Substitutions in a minibinder against a DUF7793 domain-containing protein

The target is a DUF7793 domain-containing protein from Flavobacteriaceae.

Target sequence: MPETVKSNNAIIFGRAKFQIANGILHCEFFNMEMYHSLRAERAQTYIEAIKTLCQGKPTPFIIDIRNAKGTYTIEAAKLFADSPDLKFIRIAEAYILNSTAMKLLIGAYKRIYEPTTPFILVNDLEQAITYCLEAKKMYDTDN

Starting binder sequence: MEEEFEDLIDLLQNGDEDEAERKVEKFVDDALSQDKKEKKIYLKLIEKMIDYYDENKEEFEDDDDIRIFFAILEYLRDKLR

Computed backbone of the complex, before any changes:
Amino acid sequence: MPETVKSNNAIIFGRAKFQIANGILHCEFFNMEMYHSLRAERAQTYIEAIKTLCQGKPTPFIIDIRNAKGTYTIEAAKLFADSPDLKFIRIAEAYILNSTAMKLLIGAYKRIYEPTTPFILVNDLEQAITYCLEAKKMYDTDN
Amino acid sequence: MEEEFEDLIDLLQNGDEDEAERKVEKFVDDALSQDKKEKKIYLKLIEKMIDYYDENKEEFEDDDDIRIFFAILEYLRDKLR
């Protein structure tokens, strides 16, 4: 049985947690298996959780991968990049990471598949929150 | 071409992490900015690199940066095809 836990502001899976707090979507990934790849069917499940939590509102994302070592399959990367469900919801991304390998992975993902959403790479939550609040402020000014 | 690949691998294994990051990012940017003719040259290089990795995996055992670099090459191959 999948260990999915749902509440009004959070959905928790075995390898990921998604939570809305203060207008920011917090995505935390826990895949420590270095040869494991996030597959498309799981990616679609996560996209549905994000859609549910964000309720169609433009939202900055924090993506915490400090406890992740895996990769995306090509199909999963394309789903996250091209999802019509995320296109108008995902207004900015702050990636929290602490390794060169993860910097390389995210940098390549952004360059190859998803170059349009503004993003930053940081190493702590406070910096991620600061970026997301400023990104929301700028978004609201322009819209 | 093969020399650039060997230099990147050496840098990822033994070199400065910030320089390795910059060089990988430049390699990705260069691959994505090519016109149709140059794309085919880059794609051929990338396919050779992936084949080399697959044939020599024991030389790269458990190096996170190398593993991710080759995942990036697979993404580039997909994008350029």
């Amino acid at each position: 049985m999948p260990e999915t836990v749902k509440s009004n502001n959070a959905i928790i899976f075995g390898r990921a947690k998604f939570q809305i707090a203060n207008g920011i979507l917090h995505c935390e990934f826990f895949n420590m298996e270095m040869y494991h790849s996030l597959r498309a069917e799981r990616a679609q499940t996560y996209i549905e959780a994000i859609k549910t939590l964000c309720q169609g509102k433009p939202t900055p994302f924090i993506i915490d991968i400090r406890n992740a070592k895996g990769t995306y399959t090509i199909e999963a990367a394309k789903l996250f990049a091209d999802s019509p469900d995320l296109k108008f919801i995902r207004i900015a991304e702050a990636y929290i990471l602490n390794s060169t390998a993860m910097k390389l992975l995210i940098g390549a993902y952004k360059r190859i598949y998803e170059p349009t959403t503004p993003f930053i790479l940081v190493n702590d939550l406070e910096q991620a929150i600061t970026y997301c609040l400023e990104a929301k402020k700028m978004y609201d000014t322009d819209n | 071409m093969e020399e650039e690949f060997e230099d990147l691998i050496d840098l990822l294994q033994n070199g400065d992490e910030d320089e390795a990051e910059r060089k990988v990012e430049k390699f990705v940017d260069d691959a994505l900015s090519q016109d149709k003719k140059e794309k085919k040259i880059y794609l051929k290089l990338i396919e050779k690199m992936i084949d080399y990795y697959d044939e020599n995996k024991e030389e790269f055992e458990d190096d996170d940066d190398i593993r991710i670099f080759f995942a990036i090459l697979e993404y580039l191959r997909d994008k350029l095809r």

All structures and outcomes here are model predictions, so experiments might show different effects on binding.

Round 1 changes Y to E at position 75, in the binder's fourth helix, and the design ranks far worse. The tyrosine lies against target I74, L105 and Y113 and hydrogen bonds to the backbone of target Y72. Glutamate finds a salt bridge with target K78 and a hydrogen bond to Y113, but these probably cannot repay the loss of a ring in a largely hydrophobic site. The starting design remains the template, the best so far and the base for the next substitution.

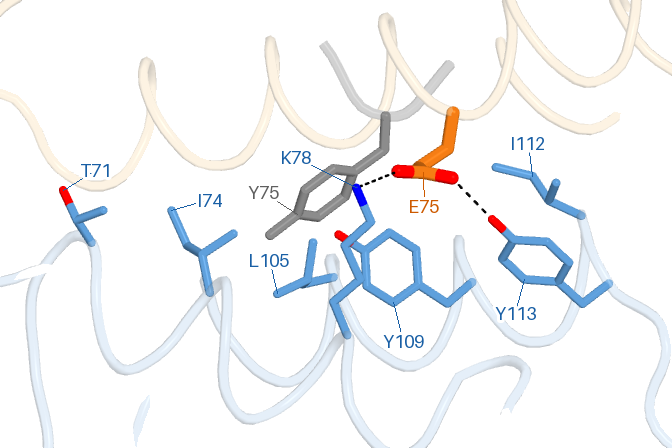
Y to E at position 75, with the old side chain gray, the new one orange, and target residues including I74, K78, L105 and Y113 blue. Dashes in these pictures mark polar contacts in a single prediction; the discussion ignores those that don't recur across predictions.

Round 2 substitutes E to M at position 17, in the second helix. It ranks far worse. The template's glutamate rests against target T100 and hydrogen bonds to it, while the variant cannot be placed on the target reliably. With nothing else changed, this suggests that a polar contact here helps locate the binder and that methionine is a poor replacement.

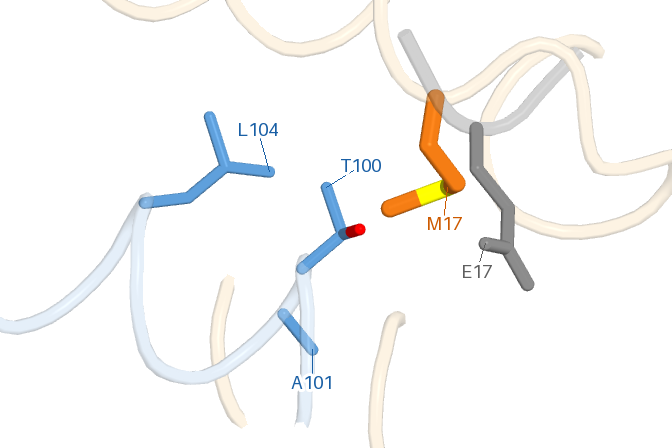
E to M at position 17, with target T100, A101 and L104.

Round 3 pairs D to E at position 54 with R to Q at position 67, and the result ranks far worse. Binder D54, in the third helix, has no lasting contact with the target. Binder R67, in the fourth, lies along target M34 and Y35 and hydrogen bonds to the backbones of M34 and K69. Shortening it is the likelier cause, but the variant's placement is uncertain and neither substitution is tested alone.

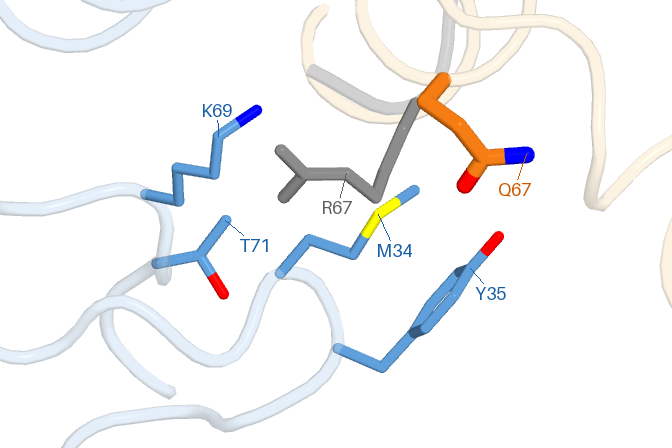
R to Q at position 67, with the variant laid onto the earlier design's pose beside target M34, Y35 and K69.

Round 4 combines E to Y at position 17, I to M at position 72 and Y to W at position 75. This also ranks far worse, and no dependable binding arrangement emerges. The substitutions disturb binder E17 at target T100, binder I72 against target L104 and A108, and the ring at 75. Since replacing E17 was enough to cause a large drop in round 2, little can be concluded about the other two.

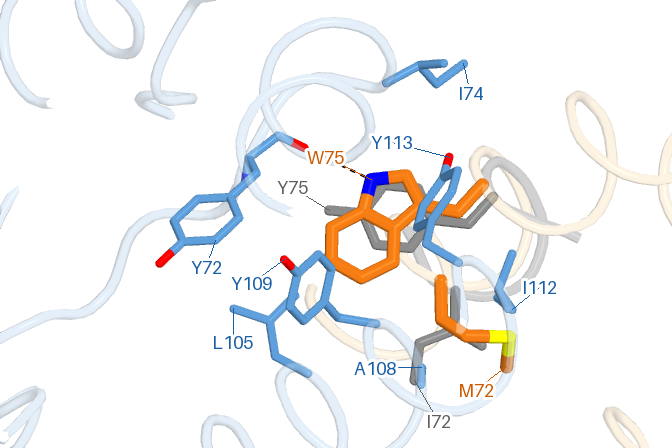
Y to W at position 75 and I to M at position 72, with target I74, L105, A108 and Y113.

Round 5 makes D to N at position 63 and Y to W at position 75. The design ranks better. Tryptophan keeps the tyrosine's contacts, including the hydrogen bond to the backbone of target Y72, and spreads onto target Y72, A108, Y109 and I112. Position 63, in a binder loop, makes no consistent contact before or after, so fuller coverage of the hydrophobic site is the more plausible explanation. Both substitutions enter the template.

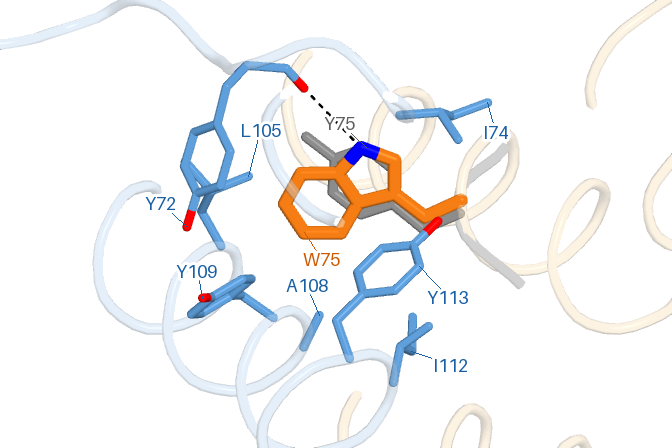
Y to W at position 75, among target Y72, I74, L105, A108, Y109, I112 and Y113.

Round 6 tries E to F at position 25 with W to L at position 75, and ranks about level with the template. Leucine retains only target I74 from the tryptophan's broad footprint. On the second helix, phenylalanine gives up a salt bridge with target R111 but lies across L104, G107 and R111. A gain at 25 may offset a loss at 75, though the pair cannot establish that. The template stays.

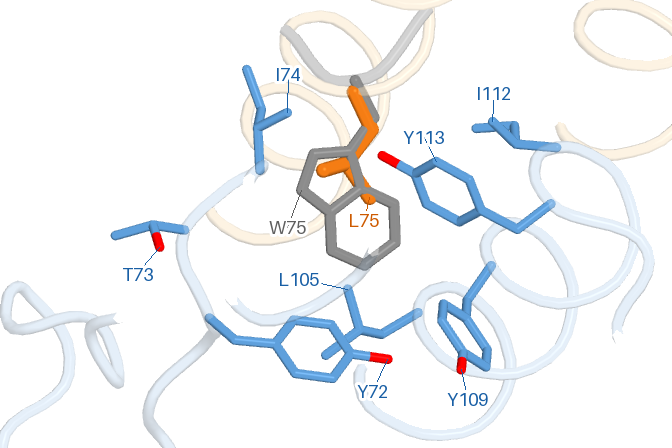
W to L at position 75, with target I74, L105, Y109 and Y113.

Round 7 brings E to D at position 17, L to Y at position 32 and E to R at position 74. Together they rank far worse. Aspartate preserves the contacts with target T100, and binder position 74 only grazes target I74 with either side chain. Tyrosine at 32 keeps the leucine's contact with target I112 but loses R111. These modest changes do not explain so large a drop.

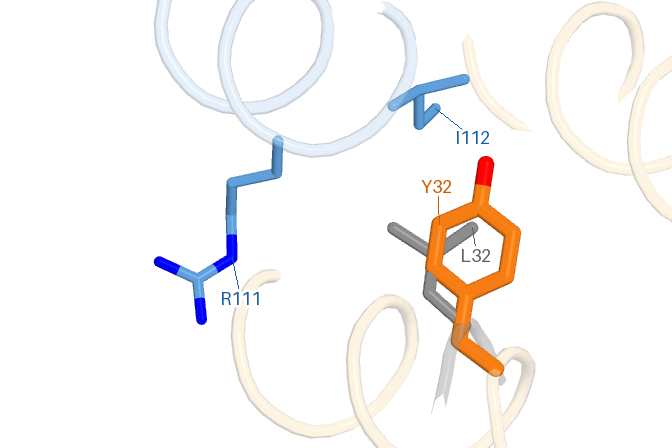
L to Y at position 32, beside target R111 and I112.

Round 8 changes L to K at position 32, I to L at position 68 and D to E at position 78. The variant ranks far worse and has no trustworthy placement. In the template, binder L32 meets target R111 and I112, binder I68 sits among target A101, M102, L104 and L105, and binder D78 forms a salt bridge with target K78. Lysine near R111 could be repelled, and leucine could fit poorly at 68, but the effects cannot be separated.

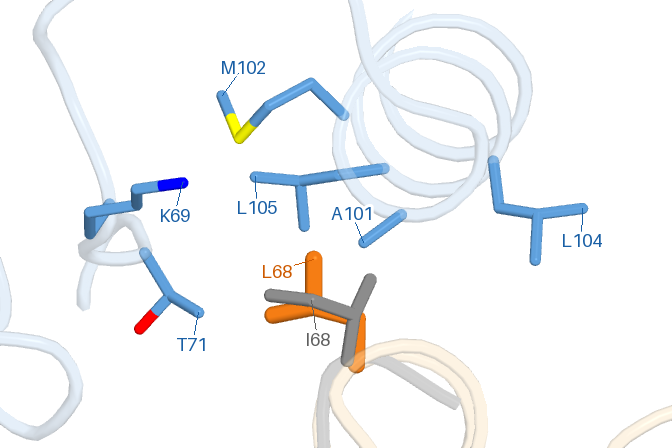
I to L at position 68, with target A101, M102, L104 and L105.

Round 9 introduces D to N at position 65, F to Y at position 70 and W to F at position 75. The ranking is essentially unchanged. Asparagine keeps the contact with target T100 and the hydrogen bond to the backbone of A101, and binder position 70 stays off the interface. Phenylalanine loses the hydrogen bond to target Y72 but still covers I74, L105, I112 and Y113 and reaches A77, so a smaller ring appears tolerable. None of these is carried forward.

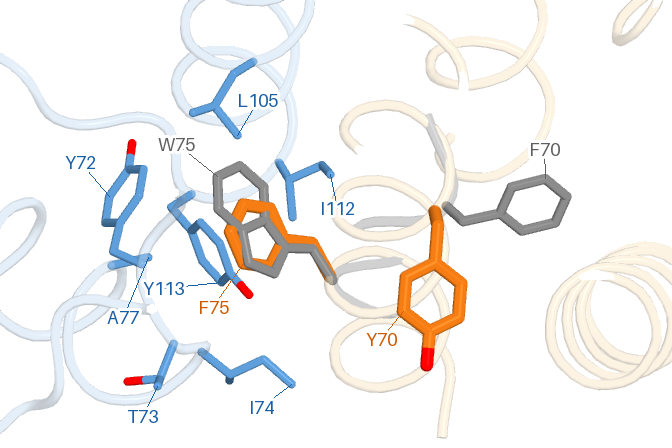
W to F at position 75 and F to Y at position 70, with target I74, A77, L105, I112 and Y113.

Round 10 substitutes E to Y at position 25, which ranks better. The glutamate's salt bridge with target R111 goes, but the ring lies against G107 and R111, and the tyrosine hydrogen bonds to the backbone of target K103. Glycine leaves room on a helix surface, and a flat ring with a polar tip seems well suited to filling it. Y25 joins the template.

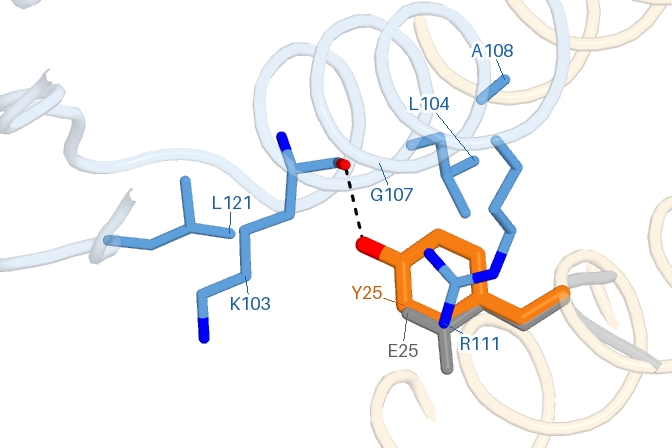
E to Y at position 25, with target K103, G107 and R111.

Round 11 tests E to K at position 61 with A to Q at position 71, and ranks about the same. Binder loop residue 61 goes from brushing target Y35 to forming a backbone hydrogen bond with it. Glutamine at 71 reaches target T71, which alanine hardly meets, and hydrogen bonds to it. Such bonds may gain little over bonding to water, and the template is retained.

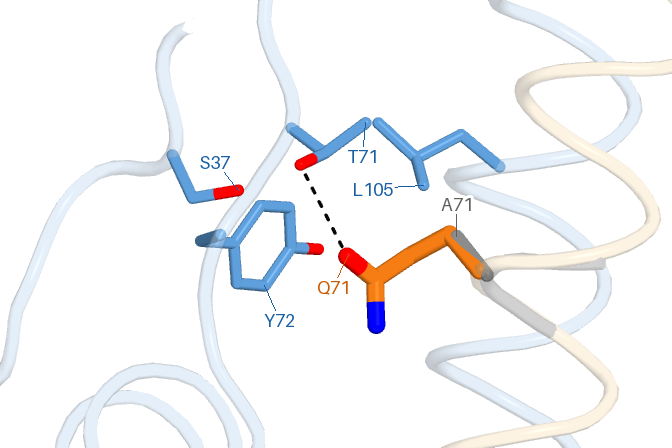
A to Q at position 71, with target S37, T71 and Y72.

Round 12 groups L to V at position 12, A to Q at position 71 and E to L at position 74. This set ranks worse. Glutamine again bonds to target T71. Valine, in the binder's first helix, loses a faint contact with target L104, and leucine at 74 remains marginal to target I74. The contacts offer no clear cause, although the previous round makes positions 12 and 74 the likelier suspects.

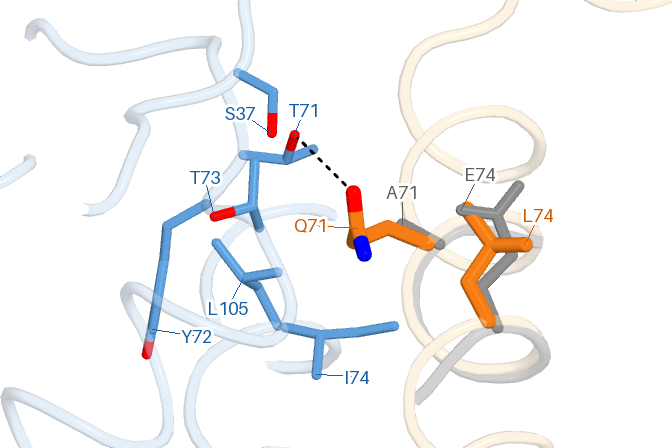
A to Q at position 71 and E to L at position 74, with target T71, T73 and I74.

Round 13 combines E to V at position 21, I to V at position 68 and A to Q at position 71. The combination ranks better. Valine at 21 keeps the contacts with target K103 and L104 while putting a nonpolar group beside the leucine. Valine at 68 releases target M102 but holds A101, L104 and L105, and glutamine bonds to T71 as before. Binder R67 loses its hydrogen bond to target K69. Compact side chains may seat better around L104, but no single substitution can be credited. All three pass into the template.

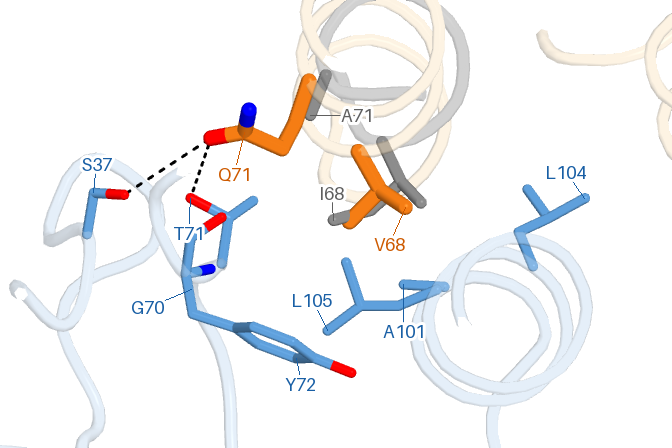
I to V at position 68 and A to Q at position 71, with target T71, A101, L104 and L105.

Round 14 changes E to N at position 17 and V to L at position 68, and ranks far worse. Asparagine keeps the hydrogen bond to target T100 but lacks the salt bridge that E17 now makes with target K103. Leucine loses target L104, and binder V21 loses K103. Either substitution could be responsible. Both variants with leucine at 68 rank far worse, which hints that this site prefers the beta-branched shape of valine or isoleucine.

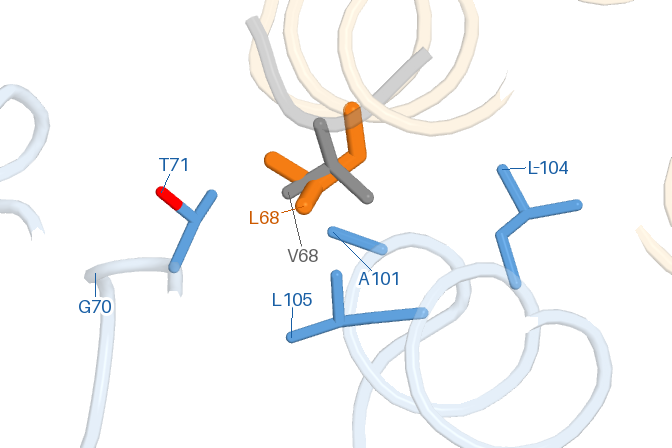
V to L at position 68, with target A101, L104 and L105.

Round 15 makes N to H at position 63, with no appreciable change in rank. Both side chains only skim target M34, consistent with a loop position that contributes little. The template keeps asparagine.

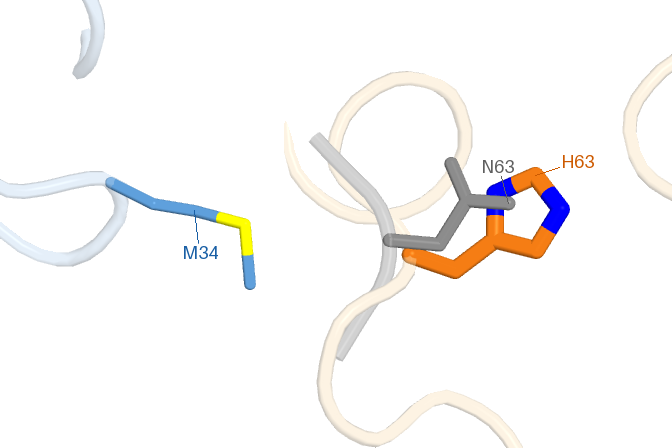
N to H at position 63, near target M34.

Round 16 applies E to D at position 17, N to D at position 63 and D to N at position 65. The design ranks on a par with the template, which is kept. Aspartate at 17 holds target T100 without the K103 salt bridge, position 63 stays peripheral, and asparagine at 65 keeps its contacts and adds target L104. That salt bridge therefore looks dispensable, and the drop in round 7 more likely comes from position 32 or 74.

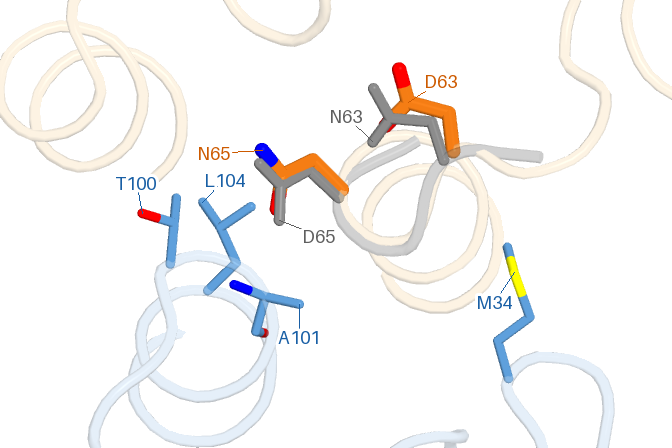
D to N at position 65 and N to D at position 63, with target M34, T100, A101 and L104.

The best design is the one from round 13. It carries V21, Y25, N63, V68, Q71 and W75, ranks far better than the start, and has a confidently predicted interface.

Final binder sequence: MEEEFEDLIDLLQNGDEDEAVRKVYKFVDDALSQDKKEKKIYLKLIEKMIDYYDENKEEFEDNDDIRVFFQILEWLRDKLR

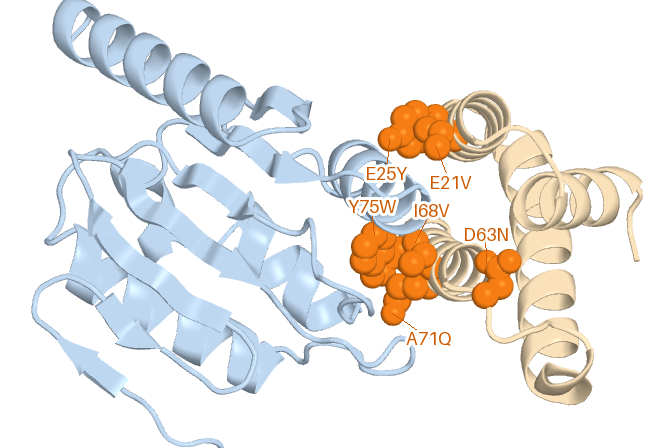
The final complex, with the target pale blue, the binder pale orange and side chains that differ from the start as orange spheres.

The predictions favor a binder whose second and fourth helices cover the target's helical face from T100 to Y113. Binder position 75 suits a large hydrophobic ring, with tryptophan reaching furthest around target I74, L105, Y109 and Y113. Position 25 suits tyrosine over target G107, and position 17 an acidic residue that hydrogen bonds to target T100. Aliphatic side chains at binder 21, 24, 68 and 72 surround target L104, and those at 28, 32 and 76 meet target I112. The best design also keeps binder D29 and D78 paired with target R111 and K78, R67 against target M34 and Y35, and a bond from position 65 to the backbone of target A101, though their individual value is untested.

The clearest substitutions to avoid are glutamate at binder position 75 and methionine at 17. Leucine at 68, glutamine at 67, and lysine or tyrosine at 32 also warrant caution, although each ranks far worse only alongside other changes. Varying position 63, or adding hydrogen bonds at 61 and 71 without other changes, brings little predicted benefit.